# Nanobody edits against a Pseudomonas winged helix-turn-helix protein

The target was a winged helix-turn-helix domain-containing protein from an unclassified Pseudomonas.

Target sequence: MPKLQTWTLNKPQRLLSNNLTTISLTRMECLVLELLTSSEERVVSNESIFIKLNKHPDSYKGLPMCLSRLQAKFKKLTKGDNLLRSVRNRGYCLTQAINPE

Starting nanobody (both chains are numbered sequentially, without an antibody scheme): QVQLVESGGGSVQAGGSLRLSCAASGSVSIVYTIGWFRQAPGKEREGVAALRVGNGRTYYADSVKGRFTVSLDNAKNTVYLQMNSLKPEDTALYYCAAAVGYRRRVLLPENYDYWGQGTQVTVSA

Structure prediction before any mutation:
Amino acid sequence: MPKLQTWTLNKPQRLLSNNLTTISLTRMECLVLELLTSSEERVVSNESIFIKLNKHPDSYKGLPMCLSRLQAKFKKLTKGDNLLRSVRNRGYCLTQAINPE
Amino acid sequence: QVQLVESGGGSVQAGGSLRLSCAASGSVSIVYTIGWFRQAPGKEREGVAALRVGNGRTYYADSVKGRFTVSLDNAKNTVYLQMNSLKPEDTALYYCAAAVGYRRRVLLPENYDYWGQGTQVTVSA
Repeated sequence: MPKLQTWTLNKPQRLLSNNLTTISLTRMECLVLELLTSSEERVVSNESIFIKLNKHPDSYKGLPMCLSRLQAKFKKLTKGDNLLRSVRNRGYCLTQAINPE
Repeated sequence: QVQLVESGGGSVQAGGSLRLSCAASGSVSIVYTIGWFRQAPGKEREGVAALRVGNGRTYYADSVKGRFTVSLDNAKNTVYLQMNSLKPEDTALYYCAAAVGYRRRVLLPENYDYWGQGTQVTVSA
């Protein structure tokens, strides 16, 4: 059940939190969320994410699994809410409002 | 896709009060800010008040500070605009709007992505 409420990204501590829930993030998860939160474009391309992570797309194959694990962690801790979704042939977008700190 | 429905408009004499409601539905989890705007005949749409979702911080145009209060009832996904000490120059069509990205300037209409249909407020002398 969607509500008018937001999350806060704490980059130094690698935490994603709201009034009820605090979620620990890996370094890579935090970098991706930072990019998605700060981007003016709603759908952020895989290429932009690779640049943010300082990874070459030819040698790094871990992005879909990393984001799938992040989504699963978010769902578990929020009783089924989505944090992000893939957009076929375009990249990824957030499904939660995240405020910068 | 966010839907916004305003209500509570009407006619009142100067010095009176009205409370506007903005009921939000749909994908509201992506909303960063709810704002109130107004447009009088022959004038451009102007920002009146806004509320940041999450921290509840509020913003007001100088012309309404001290008279208008914006608030959120999270349980109902509804934002209110309490308008006190109304003046004839407050007469306008009032809109609520939702921004689905972070914006520094919250009283600019161009920063908002979804809009309600508007509710008329008329203040007679």

All structures and binding effects reported here were computed, and none was measured.

## CDR3 and CDR1

Round 1 changed G to R at position 101 in the binder's CDR3, where the glycine had made no lasting contact with the target. The takeaway was that predicted binding improved. R101 hydrogen-bonded to the backbone of target E40, probably because its long, positively charged side chain could reach an acidic loop that glycine could not. The edit was carried forward.

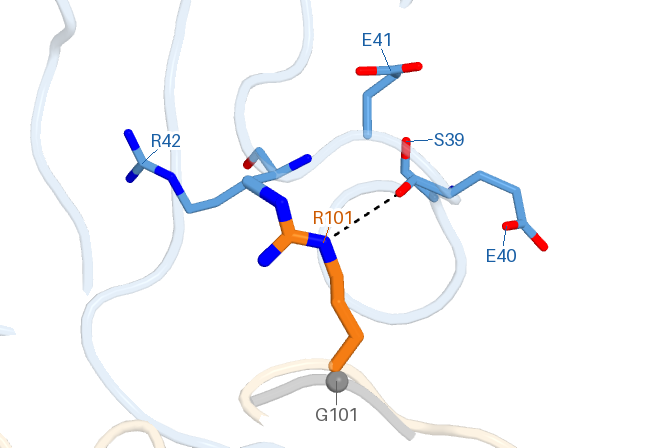
G to R at position 101 beside target S39, E40, E41 and R42, with the old side chain in gray, the new one in orange and target residues in blue. Each close-up shows one of several predicted models, with close polar atoms joined by dashes; a bond that most other predictions lack is treated as absent in the text.

Round 2 changed Y to M at position 32 in CDR1. The tyrosine had rested against target A97 and I98 and hydrogen-bonded to the I98 backbone. With methionine, the complex was predicted to form about as readily. M32 lay against A97 and N99 without that bond, while binder R101 gained a hydrogen bond to the backbone of target L36. A long, flexible nonpolar side chain seemed an adequate substitute, but Y32 was retained.

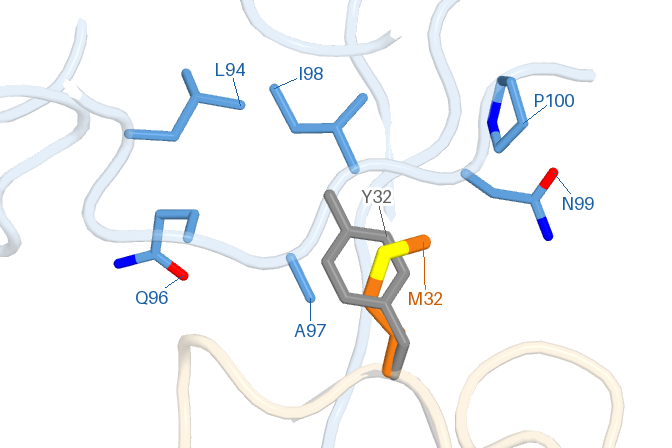
Y to M at position 32, with target L94 and Q96 through P100.

Round 3 changed G to A at position 26, a CDR1 residue that had only grazed target P2. When this edit was introduced into the best design so far, predicted binding was greatly weakened. The variant could not be placed reliably on the target. So faint a contact did not explain the loss, although the loop may need a backbone shape that glycine adopts most easily.

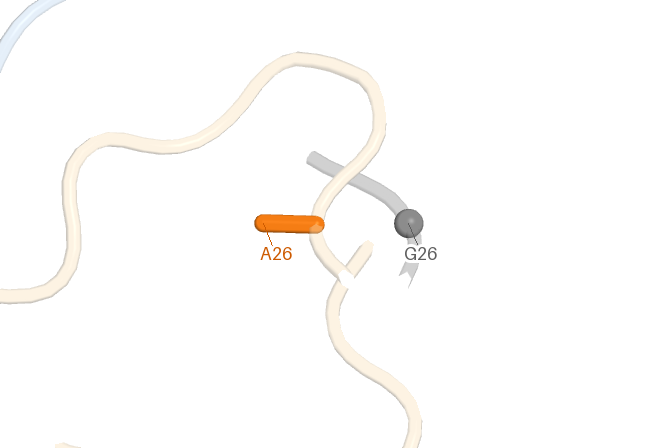
G to A at position 26, overlaid on the earlier design's pose, with no target residue near enough to draw.

## CDR2 and CDR3

Round 4 changed G to Y at position 54 in CDR2, where the glycine had brushed target T6. In terms of predicted binding, this was a large step backward from the best design so far. No dependable binding arrangement emerged. An aromatic ring may have been too bulky for the site, or the loop may have relied on glycine's flexibility.

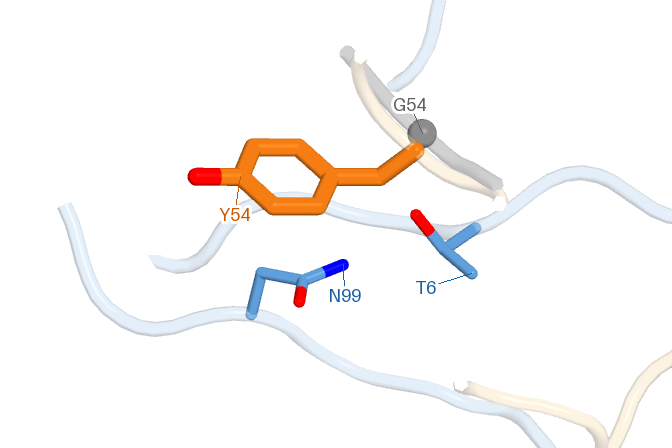
G to Y at position 54, with target T6 and N99.

Round 5 returned to the same glycine beside target T6, changing G to S at position 54. Here the takeaway was that predicted binding deteriorated, though less than with tyrosine. S54 settled against T6, yet the closer contact brought no benefit. Even a small side chain apparently carried a cost, and G54 stayed.

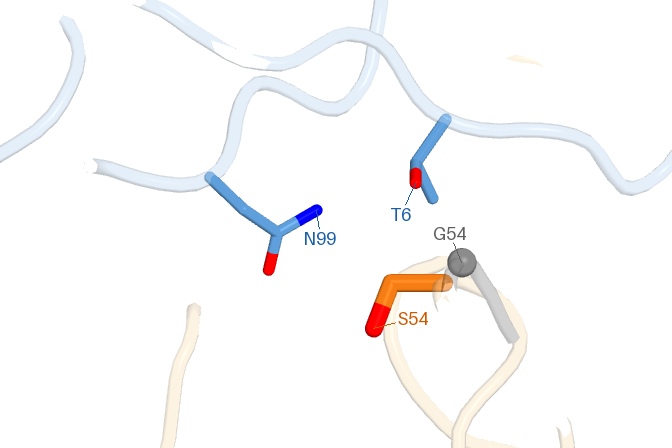
G to S at position 54, with target T6 and N99.

Round 6 changed R to A at position 103 in CDR3. In the best design so far, this arginine had formed a salt bridge with target E40. With alanine in its place, the complex was predicted to form less readily. A103 had no persistent target contact, although binder G54 gained a backbone hydrogen bond to target T6. Losing the charge pairing probably outweighed that gain, and R103 was kept.

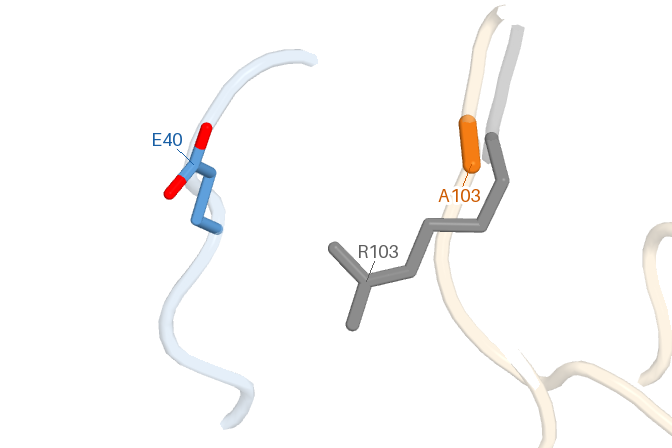
R to A at position 103, with target E40.

Round 7 changed G to I at position 54, again replacing the glycine that lightly touched target T6. Once this edit was introduced, predicted binding was much weaker, and the variant's position on the target was uncertain. Serine, tyrosine and isoleucine had all fared worse than glycine, the larger two by the most, which suggested tight space or a restricted backbone shape.

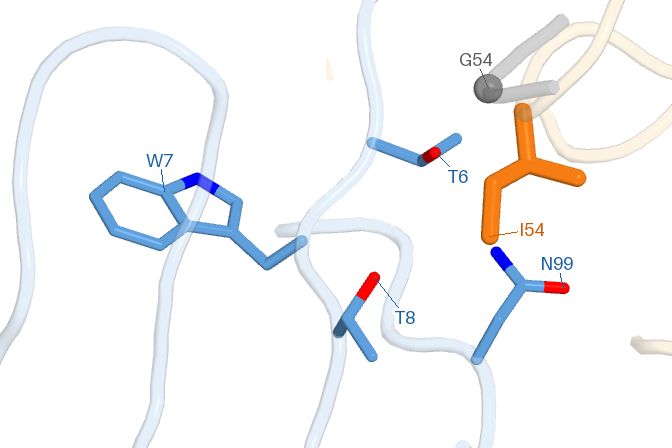
G to I at position 54, with target T6, W7, T8 and N99.

Round 8 changed V to W at position 53 in CDR2. The valine had sat against target L4, Q5 and T6, near the N-terminus. For predicted binding, the edit was a major setback. Modelling gave no trustworthy complex, plausibly because the large indole ring could not fit where a compact side chain had nestled.

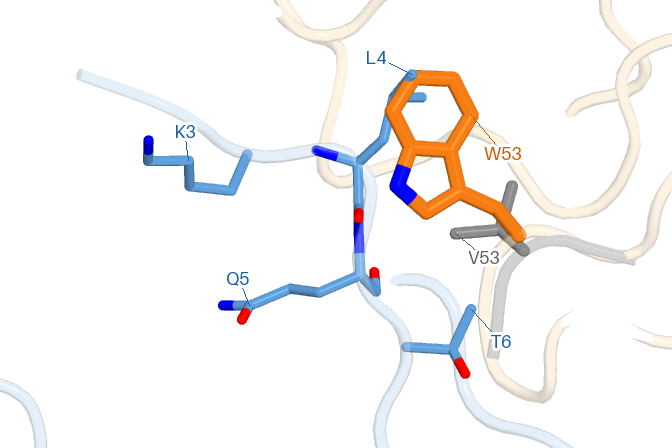
V to W at position 53, overlaid on the earlier design's pose, with target K3, L4, Q5 and T6.

## CDR1 and the target's C-terminal segment

Round 9 changed Y to I at position 32, replacing the residue that contacted target A97 and I98 and hydrogen-bonded to the I98 backbone. The takeaway was a sharp deterioration in predicted binding, with no reliable placement of the binder. Since methionine had been tolerated, nonpolar character alone was evidently insufficient. Isoleucine is shorter and branches next to the backbone, so it may have fitted this surface poorly.

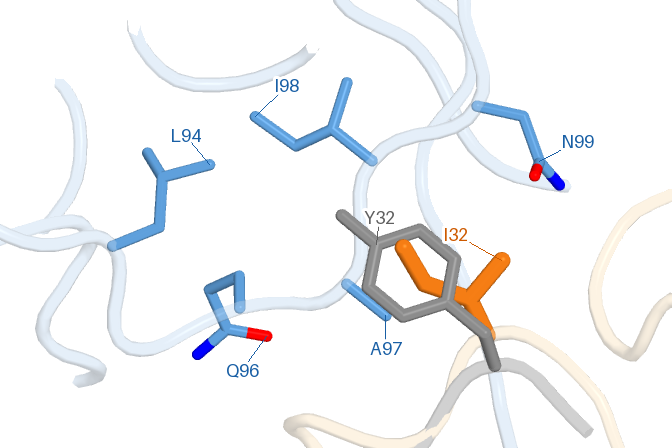
Y to I at position 32, with target L94, Q96, A97, I98 and N99.

Round 10 changed Y to D at position 32, the same tyrosine lying against target A97 and I98. With aspartate there, the complex was expected to form far less readily. The model did not settle on a credible arrangement. A short, charged side chain would probably cover little of this surface and be costly to shield from water, and Y32 remained.

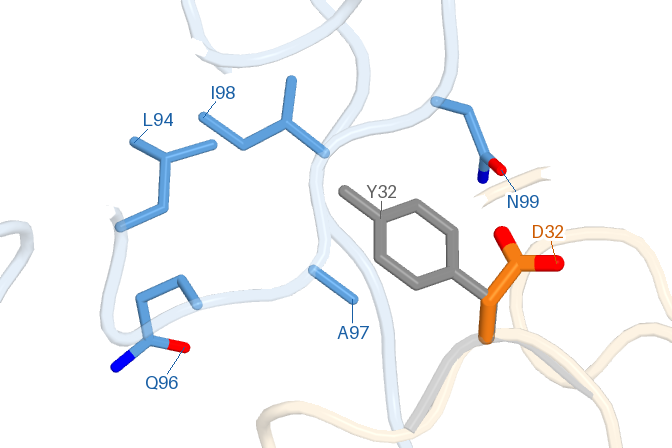
Y to D at position 32, overlaid on the earlier design's pose, with target L94, Q96, A97, I98 and N99.

Round 11 changed S to G at position 29 in CDR1. The serine side chain had hydrogen-bonded to the backbone of target T95, and its own backbone had paired with that of A97. When the edit entered the best design so far, predicted binding was severely weakened, and the binding geometry was left unresolved. Glycine removed the hydroxyl and may also have loosened the backbone that held A97.

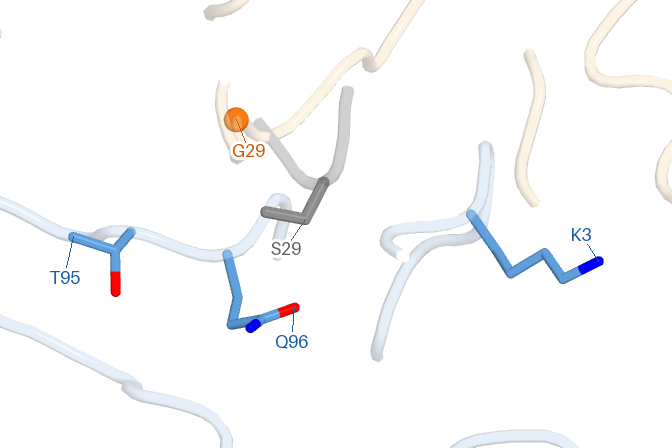
S to G at position 29, overlaid on the earlier design's pose, with target K3, T95 and Q96.

## The target's terminal segments

Round 12 changed V to T at position 53, where the valine had contacted target L4, Q5 and T6. In terms of predicted binding, this was a large step backward. No well-supported complex was obtained. Threonine nearly matches valine in shape but exchanges a methyl for a hydroxyl, so the site seemed to require nonpolar character as well as compactness.

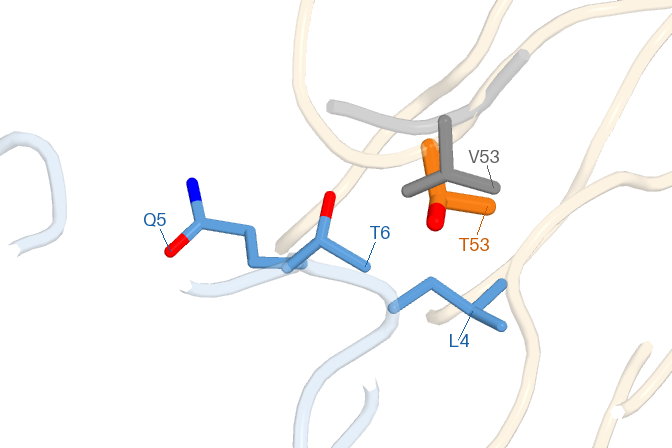
V to T at position 53, with target L4, Q5 and T6.

Round 13 changed Y to R at position 102 in CDR3. The tyrosine had rested on target P100 in the starting design, but only skimmed N99 in the best design so far. The takeaway was that predicted binding improved. R102 lay against P100 and hydrogen-bonded to the backbones of target T37, in a helix, and I98, in a strand. Its reach and multiple donor groups probably let it link these sites. The edit was carried forward alongside R101.

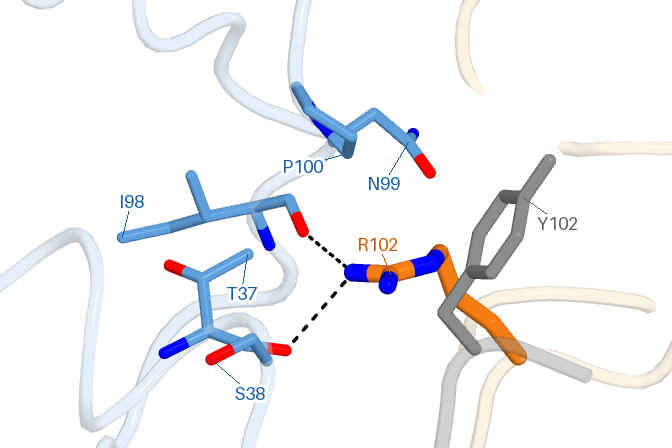
Y to R at position 102, with target T37, S38, I98, N99 and P100.

Round 14 changed V to H at position 31 in CDR1, where the valine had leaned on target L4. With histidine, the complex was predicted to form much less readily. The variant lacked a convincing docked position. A larger, more polar ring was likely a poor partner for the leucine, so V31 stayed.

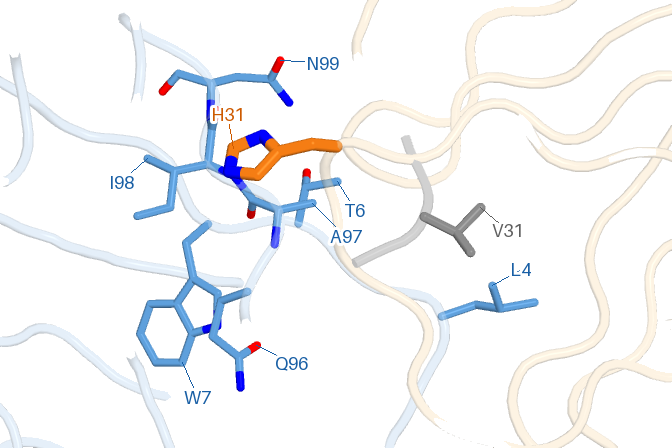
V to H at position 31, overlaid on the earlier design's pose, with target L4, T6, W7 and Q96 through N99.

Round 15 repeated V to T at position 53, now with R102 present and the valine still against target L4, Q5 and T6. When this edit was introduced, predicted binding was again greatly weakened. This time a complex could be modelled, in which T53 kept the contact with L4 but lost Q5 and T6. The result supported the inference that a hydroxyl suited this site poorly.

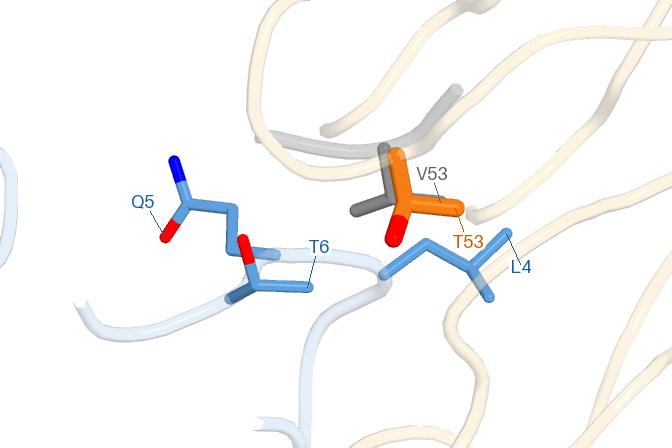
V to T at position 53 in the R102 design, with target L4, Q5 and T6.

Round 16 changed Y to F at position 32. The tyrosine now contacted target A97, I98 and N99 and still hydrogen-bonded to the I98 backbone. In terms of predicted binding, the edit was an improvement over the best design so far, and it was kept. F32 retained the same neighbours without the hydrogen bond, while binder N77 lost a contact with target K3. These contacts alone did not explain the gain. The ring probably supplied the useful fit, and the hydroxyl's bond may not have repaid the cost of leaving water.

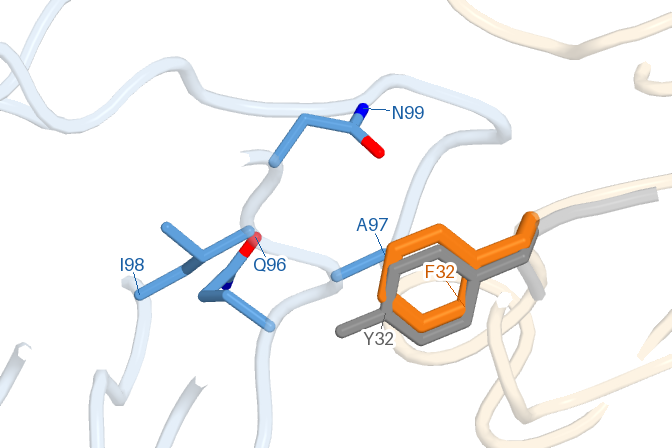
Y to F at position 32, with target Q96, A97, I98 and N99.

## The interface as a whole

The best design overall came from round 16 and combined G to R at position 101, Y to R at position 102 and Y to F at position 32. It was predicted to bind far better than the starting nanobody, with moderate confidence in the modelled interface.

Final nanobody: QVQLVESGGGSVQAGGSLRLSCAASGSVSIVFTIGWFRQAPGKEREGVAALRVGNGRTYYADSVKGRFTVSLDNAKNTVYLQMNSLKPEDTALYYCAAAVRRRRRVLLPENYDYWGQGTQVTVSA

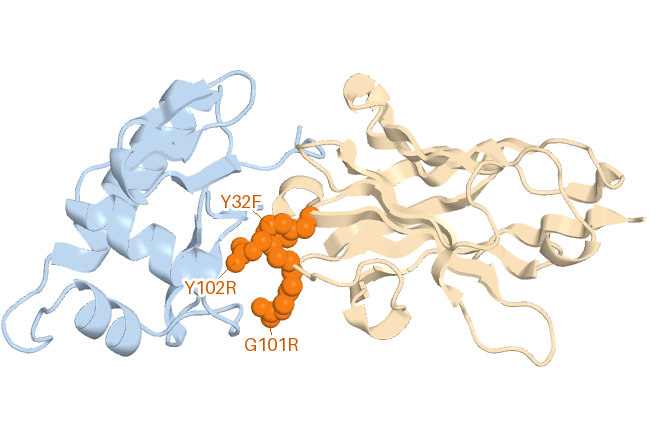
The final complex, with the target in pale blue, the binder in pale orange and the side chains that differ from the start as orange spheres.

Around target L4, the predictions favored compact nonpolar side chains, with valine at binder positions 31 and 53 preferred to the larger or more polar replacements tried. Binder V28 and framework L72 and N77 also contacted L4, and N77 hydrogen-bonded to the P2 and L4 backbones, but these positions were not varied.

Along target T95 to N99, the predictions favored serine at binder position 29 for its hydrogen bonding, next to I30, which rested on T95. Position 32 did best with phenylalanine and tolerated tyrosine or methionine, whereas isoleucine and aspartate fared badly.

In CDR3, they favored arginine at position 101 to reach the backbone of target E40, and at position 102 to reach the T37 and I98 backbones and P100. Arginine was also preferred to alanine at position 103, although its salt bridge with E40 was not among the final model's contacts.

Finally, the predictions favored keeping glycine at binder positions 26 and 54. Both hardly touched the target, yet every side chain added there reduced predicted binding.